# Designing a minibinder for an integron-associated effector binding domain

A tryptophan on a β-strand, in the company of several tyrosines, marked the site on this target, an integron-associated effector binding protein domain-containing protein from Eubacteriales. All structures and effects described here were computed, and none was confirmed by experiment.

Target sequence: MCFRLQLGGFLCKGALPQALQKVNEMIYTEWLTATKDYEFAAGYCVEYYGDPMNYENGTADENYYCEIWIPVKKK

Starting 85-residue minibinder: MMNIVMKVKKIGDNLIVPVRVTDGDEVYEFELEVDKNGKATLKGEISKINPKALEEVLKIIELIFDRLQKYEELNFTVVIRPPKQ

The two are predicted to dock like this:
């Protein structure tokens, strides 16, 4: 029987690295400890980074967009 | 856990994915083509491709493929790393 993994997705907007650090802190200190429905299912996370060429200030742009995807499974 | 960086380029219905895998002091680089069904094939010659690094990348691509298809951006970066605390 295969165990299906799901990806929790967390949006991040703002200048790197600070914006991403803030979202990571929220995930690991608040969300994962408070959730009743999901548990961490893999020993990694995935970070999606939008194309910096689409932003006036690149990764330092206050509107720079990225996401964090966390492999999880339902309890 | 390996750190993996994928520089995804969308070309038609396919993805061209240059990959860099860092495992301690070792670095492996290769390129994959992923079709619209999520099937990945190695582009170029298989010369010094670490089988473990390739296997891990293929598993991760299978996991995230549907997500990759949703973005309109033609170029973006995906990074896989151990969770930070």
């Amino acid at each position: 029987m295969c165990f299906r993994l799901q990806l929790g997705g967390f949006l991040c907007k703002g200048a790197l690295p600070q914006a991403l650090q803030k979202v990571n802190e929220m995930i690991y200190t608040e969300w994962l400890t408070a959730t009743k429905d999901y548990e961490f299912a893999a020993g990694y996370c995935v970070e999606y980074y939008g194309d910096p060429m689409n932003y006036e200030n690149g990764t330092a742009d206050e509107n720079y967009y990225c996401e964090i995807w966390i492999p999880v499974k339902k309890k | 856990m390996m750190n993996i960086v994928m520089k995804v380029k969308k070309i038609g219905d396919n993805l061209i994915v240059p990959v860099r895998v860092t495992d301690g002091d070792e670095v492996y680089e290769f390129e994959l083509e992923v079709d619209k069904n999520g099937k990945a094939t190695l582009k170029g010659e298989i010369s010094k491709i670490n089988p473990k690094a390739l296997e891990e990348v293929l598993k991760i691509i299978e996991l995230i493929f549907d997500r990759l298809q949703k973005y309109e951006e033609l170029n973006f970066t995906v990074v896989i790393r151990p969770p930070k605390q």

The binder's first helix lay against that tryptophan, Trp69, and against target Leu5, Leu7 and Tyr44. On its fifth strand, Thr77, Val79 and Arg81 formed backbone hydrogen bonds with target Tyr49, Glu47 and Cys45, respectively. Every mutation was made in the working design, meaning the best binder so far.

## 1. Leu63→Phe/Glu73→Gly/Asn75→Val/Phe76→Trp

Predicted affinity decreased with these mutations. Binder Glu73 had hydrogen-bonded to target Tyr48 and the Asp51 backbone, whereas glycine held no lasting contact. In the helix, Phe63 reached target Gln6 but lost Tyr44. Either loss could have mattered, and the starting design was retained.

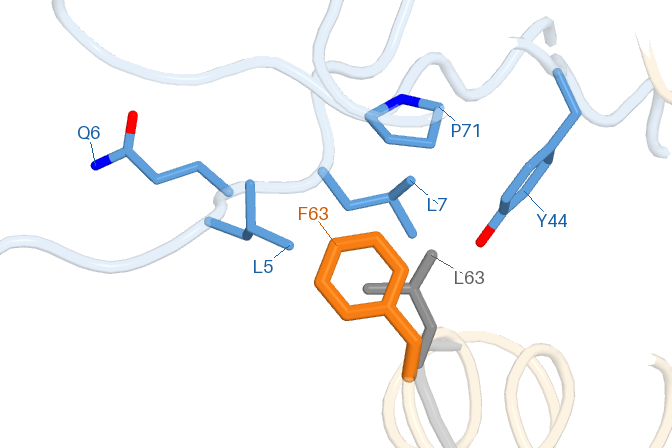
Leu63→Phe, with the old side chain in gray, the new one in orange, and target Leu5, Gln6, Leu7, Tyr44 and Pro71 in blue. These views use one predicted model apiece and draw its polar contacts as dashes; the text goes by what most predictions agree on, which may be fewer bonds.

## 2. Met1→Phe/Arg67→Gln

This pair left predicted affinity about the same and was not kept. Binder Phe1 touched target Tyr44 as methionine had. Gln67 stayed on target Trp69 but gave up arginine's packing and backbone hydrogen bond at Leu7. A new hydrogen bond from binder Glu73 to target Asn54 may have compensated.

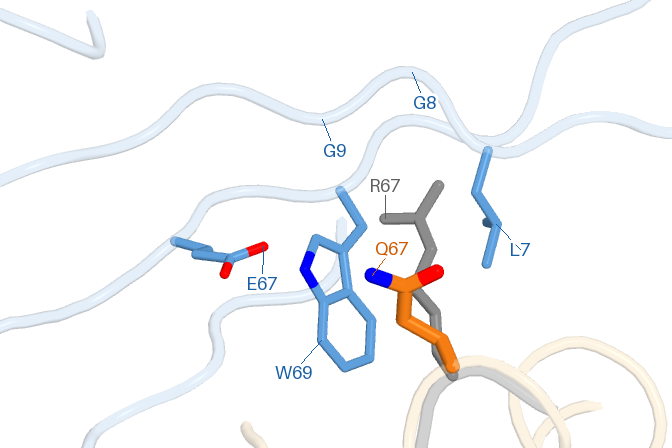
Arg67→Gln beside target Leu7, Glu67 and Trp69.

## 3. Ile60→Val/Arg67→Asp/Phe76→Met

By the model, this mutant was far less likely to bind, and it was dropped. It had no reliable placement on the target. Since neutral glutamine had been tolerated at binder position 67, one possible cause was repulsion between aspartate and nearby target Glu67, although the other mutations could have contributed.

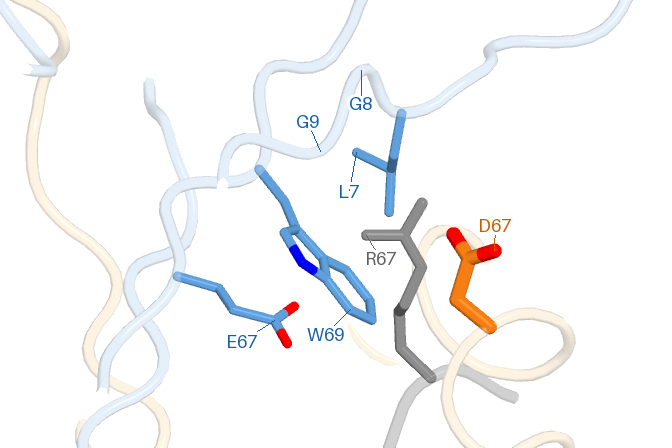
Arg67→Asp with target Leu7, Glu67 and Trp69.

## 4. Tyr71→Leu/Asn75→Tyr/Val78→Lys

These mutations were expected to reduce affinity sharply and were discarded. Binder Tyr71 had rested against target Tyr48, Glu67 and Trp69, while Asn75 and Val78 only grazed the target. Removing the ring or putting a charge beside target Val46 might have been costly, but the mutant's position was too uncertain to tell.

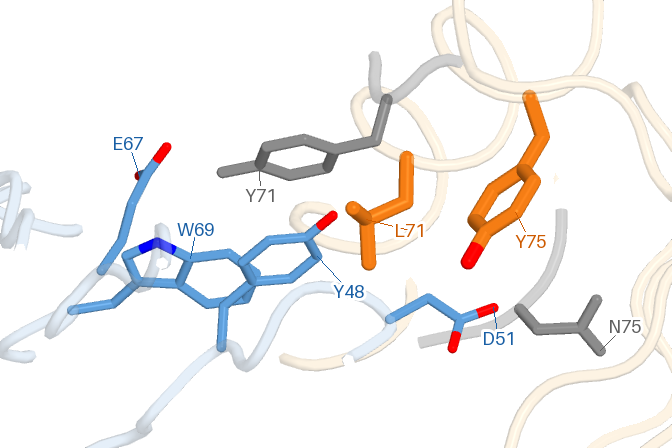
Tyr71→Leu/Asn75→Tyr overlaid on the working design's pose, near target Tyr48, Asp51, Glu67 and Trp69.

## 5. Met1→Val/Glu73→Leu/Val79→Trp/Pro83→Tyr

The combination was expected to hurt, so the starting design stayed. Binder Leu73 still touched target Tyr48 but could not make glutamate's hydrogen bonds. Tyr83 gained a backbone hydrogen bond with target Gly43 while losing Tyr28. As in the first mutant, removing the polar group at position 73 was a plausible cost.

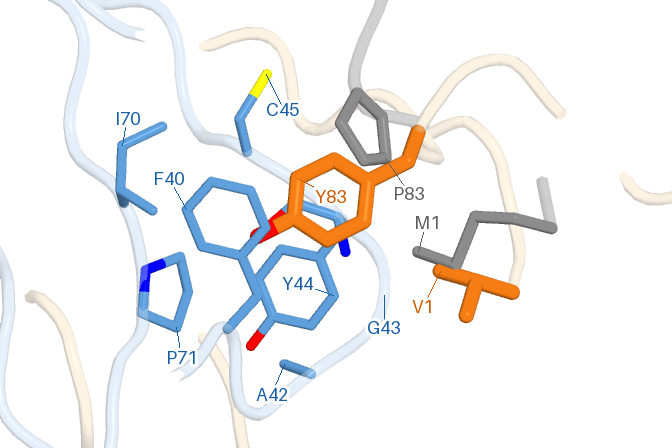
Pro83→Tyr/Met1→Val among target Phe40, Gly43 and Tyr44.

## 6. Glu73→Asp/Pro83→Arg

Predicted affinity increased, and this mutant became the working design. The shorter Asp73 kept the hydrogen bond to target Tyr48, though not the one to Asp51. Binder Arg83 lay against target Tyr28, Phe40 and Tyr44 and hydrogen-bonded to the backbones of Ala42 and Gly43. Arginine can both cover aromatic rings and donate hydrogen bonds, which probably suited this spot, but neither mutation was tried alone.

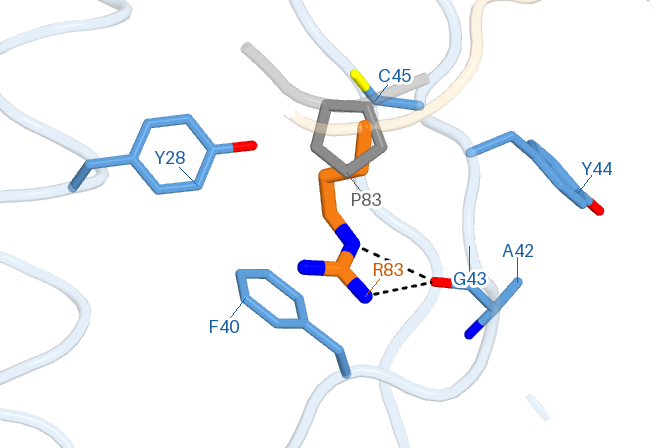
Pro83→Arg with target Tyr28, Phe40, Ala42, Gly43 and Tyr44.

## 7. Ser47→Thr/Lys59→Glu

Predicted affinity barely moved, and the pair was left behind. Neither the loop position, 47, nor the helix position, 59, consistently touched the target before or after, which likely explained why even a charge reversal passed unnoticed.

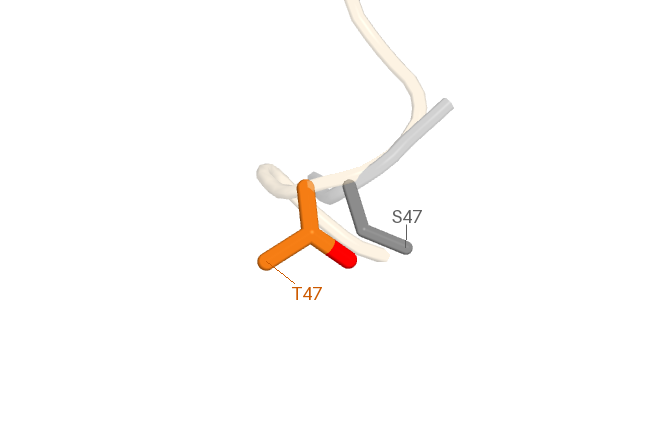
Ser47→Thr, with no target residue near enough to draw.

## 8. Val79→Tyr/Arg81→Thr/Lys84→Ile

This set was expected to reduce affinity and was not adopted. The strand pairing survived, but binder Thr81 lacked arginine's packing and salt bridge with target Glu47. Binder Arg83 also lost its hydrogen bond to target Ala42. This suggested that side chains added something beyond the backbone pairing.

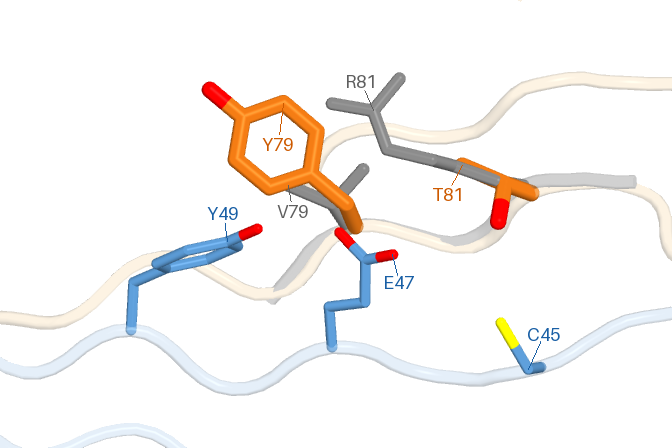
Arg81→Thr/Val79→Tyr opposite target Cys45, Glu47 and Tyr49.

## 9. Arg67→Met/Asn75→Arg/Lys84→Leu

The mutant was about as likely to bind, by the model, and the working design stood. Binder Met67 preserved the packing against target Leu7 and Trp69 without arginine's hydrogen bond, while binder Tyr71 gained one to Trp69. A positive charge at position 67 therefore seemed dispensable.

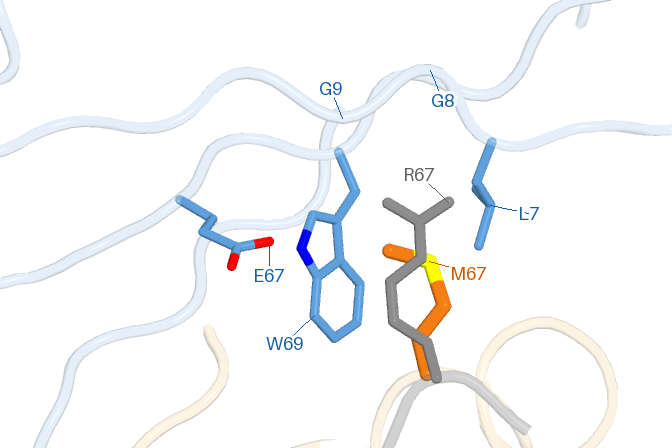
Arg67→Met next to target Leu7, Glu67 and Trp69.

## 10. Leu63→Ser/Arg67→Trp/Val79→Phe/Arg81→Leu

A large decrease in predicted affinity ruled this mutant out. No dependable complex emerged, so only the earlier contacts offered clues. Leucine could not replace the salt bridge from binder Arg81 to target Glu47, serine offered little surface to target Leu5 and Leu7, and tryptophan may have crowded target Trp69.

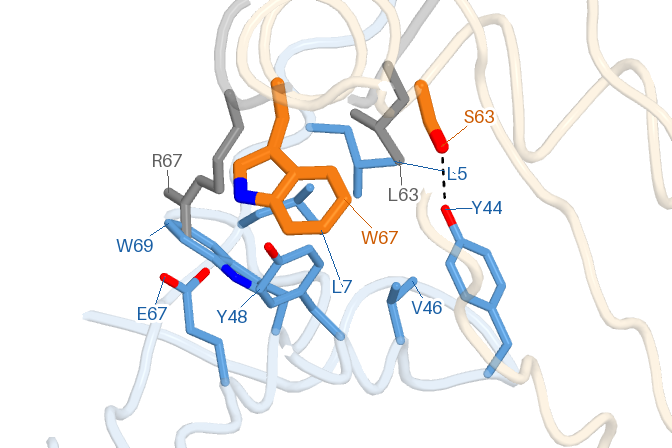
Arg67→Trp/Leu63→Ser near target Leu5, Leu7, Tyr44 and Trp69.

## 11. Arg67→Trp/Phe76→Trp/Arg81→Tyr/Arg83→Met

Together these were expected to hurt badly, and none was kept. The binder again could not be placed with confidence. The replaced arginines had supplied polar contacts to target Leu7, Glu47 and Ala42. Losing them together while adding bulky rings may have been too much for the interface.

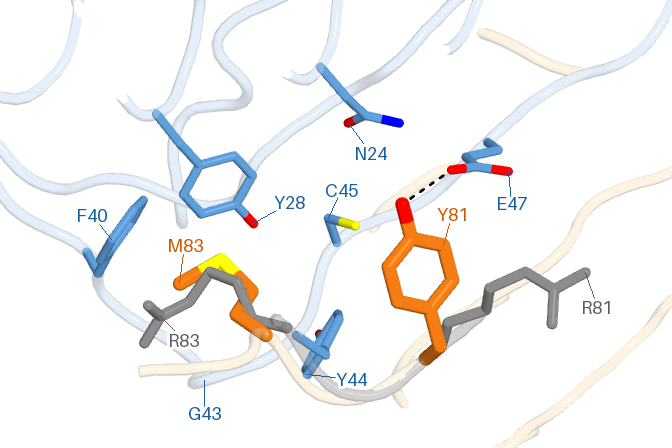
Arg83→Met/Arg81→Tyr with target Tyr28, Phe40, Tyr44 and Glu47.

## 12. Tyr28→Phe/Glu56→His/Leu63→Glu

These mutations were expected to enhance affinity, and all were carried forward. Binder Leu63 had packed against target Leu5 and Leu7. Glu63 left Leu7 but hydrogen-bonded to target Tyr44 and paired with Leu5 through the backbone, while binder Asn37 and Phe65 picked up target Arg4. Binder positions 28 and 56 made no stable target contact, so a carboxylate meeting the tyrosine hydroxyl was a reasonable explanation, though it was not isolated.

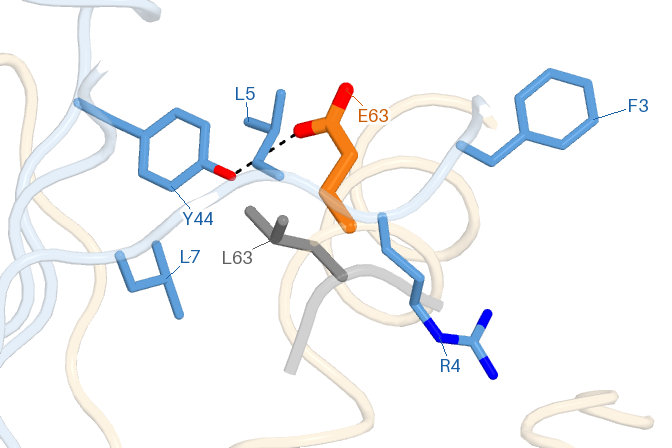
Leu63→Glu beside target Arg4, Leu5, Leu7 and Tyr44.

## 13. Glu63→Asp/Asp73→Pro/Phe76→Ser/Arg83→Ile

Binding became less likely, by the model, and the mutant was set aside. Binder Asp63, one carbon shorter than glutamate, lost the hydrogen bonds to target Tyr44 and Leu5, and the contacts with target Arg4 disappeared. Pro73 and Ile83 still packed but dropped hydrogen bonds to target Tyr48 and Ala42, respectively. Packing apparently did not make up for these losses.

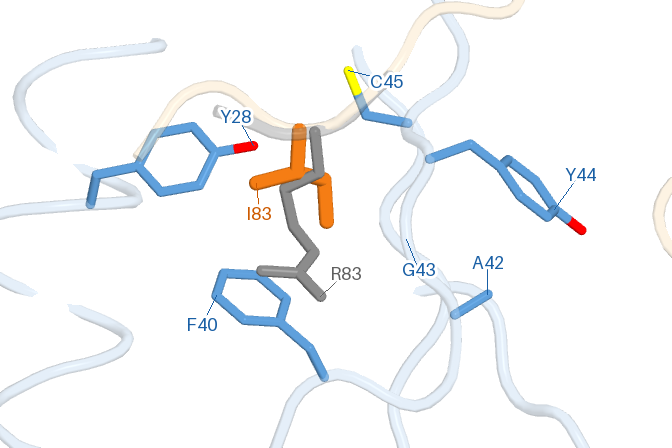
Arg83→Ile among target Tyr28, Phe40, Ala42 and Tyr44.

## 14. Tyr71→Met/Phe76→Met/Ile80→Val/Lys84→Arg

An increase in predicted affinity made this the working design. Unlike lysine, binder Arg84 formed a salt bridge with target Glu25 and leaned on Tyr28, which binder Arg83 also regained. The flexible methionines both covered target Tyr48, and Met71 retained Trp69 without tyrosine's hydrogen bond to target Glu67. Val80 kept isoleucine's partners. The gains seemingly outweighed losing the target Arg4 contacts and the Leu5 backbone bond, though no single mutation could be credited.

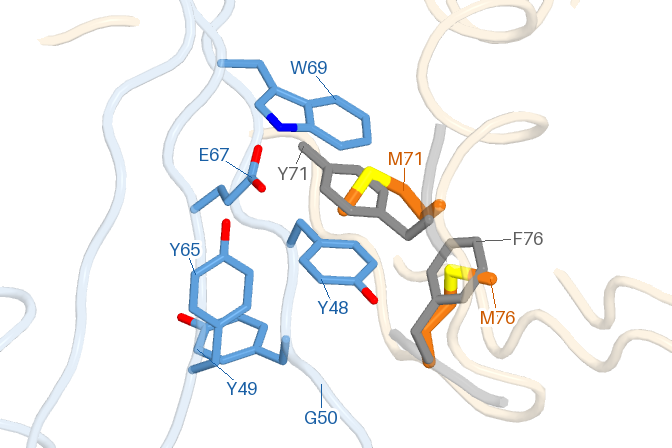
Tyr71→Met/Phe76→Met with target Tyr48, Glu67 and Trp69.

## 15. Val78→Ala/Pro82→Ile/Arg83→Leu

Predicted affinity decreased steeply, leaving the working design unchanged. Binder Leu83 kept the backbone bond with target Gly43 but lost Tyr28, Phe40 and Ala42, and neighboring Arg84 let go of target Glu25 and Tyr28. Positions 78 and 82 only brushed the target, although rigid Pro82 may have helped orient the binder's tail.

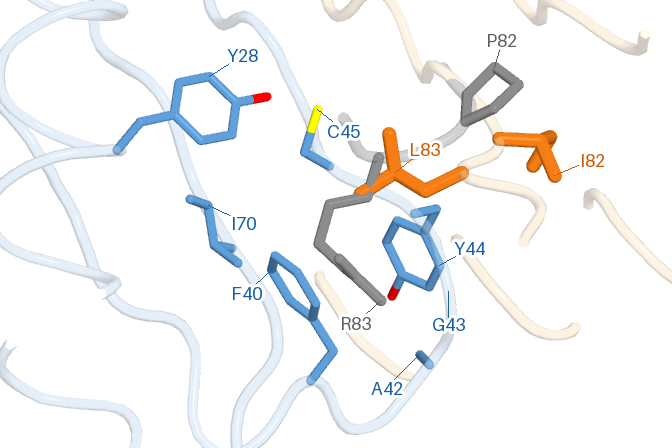
Arg83→Leu/Pro82→Ile near target Tyr28, Phe40, Gly43 and Tyr44.

## 16. Met71→Trp/Val79→Phe

This pair was expected to reduce affinity greatly and was rejected. Binder Trp71 traded target Trp69 for Tyr65 and Glu67, and binder Ile64 lost target Leu7, Tyr44 and Val46. Phe79 kept valine's contacts, so the large indole may have displaced the helix, though a role for phenylalanine was not excluded.

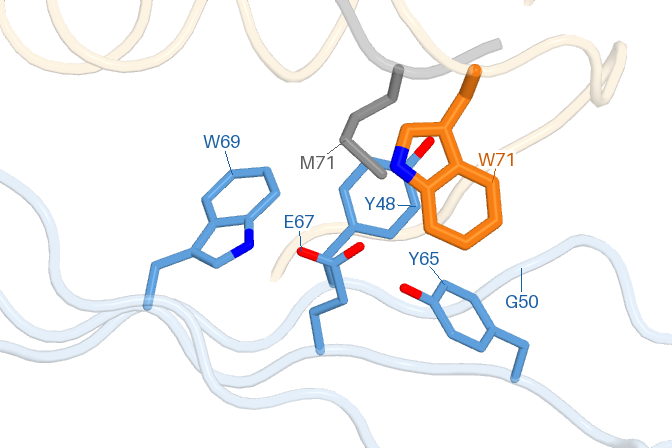
Met71→Trp beside target Tyr48, Tyr65, Glu67 and Trp69.

## What the predictions favored

Mutant 14 was the best overall, with far higher predicted affinity than the starting design. It carried Tyr28→Phe/Glu56→His/Leu63→Glu/Tyr71→Met/Glu73→Asp/Phe76→Met/Ile80→Val/Pro83→Arg/Lys84→Arg.

Final sequence: MMNIVMKVKKIGDNLIVPVRVTDGDEVFEFELEVDKNGKATLKGEISKINPKALEHVLKIIEEIFDRLQKMEDLNMTVVVRPRRQ

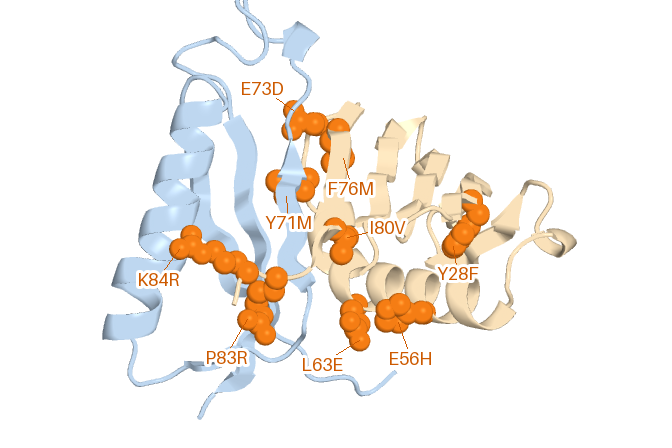
The final complex, with the target in pale blue, the binder in pale orange and side chains that differ from the start as orange spheres.

The predictions favored a binder strand paired with the target through the backbones of positions 77, 79 and 81. Moderately sized nonpolar side chains surrounded it: binder Ile60, Ile64 and Val80 on target Tyr44, Leu68 and Met71 on target Trp69, and Met76 on target Tyr48. Position 67 accepted long, flexible side chains, whether arginine, glutamine or methionine.

Among polar contacts, they favored binder Glu63 and Asp73 hydrogen-bonding to target Tyr44 and Tyr48, and arginines at 81, 83 and 84 reaching target Glu47, the Ala42 backbone and Glu25, respectively. Because mutations always came in groups, the cautions were tentative: avoid aspartate or tryptophan at 67, tryptophan at 71 or 76, nonpolar residues at 73, aromatic rings at 79, and replacing Arg81 or Arg83.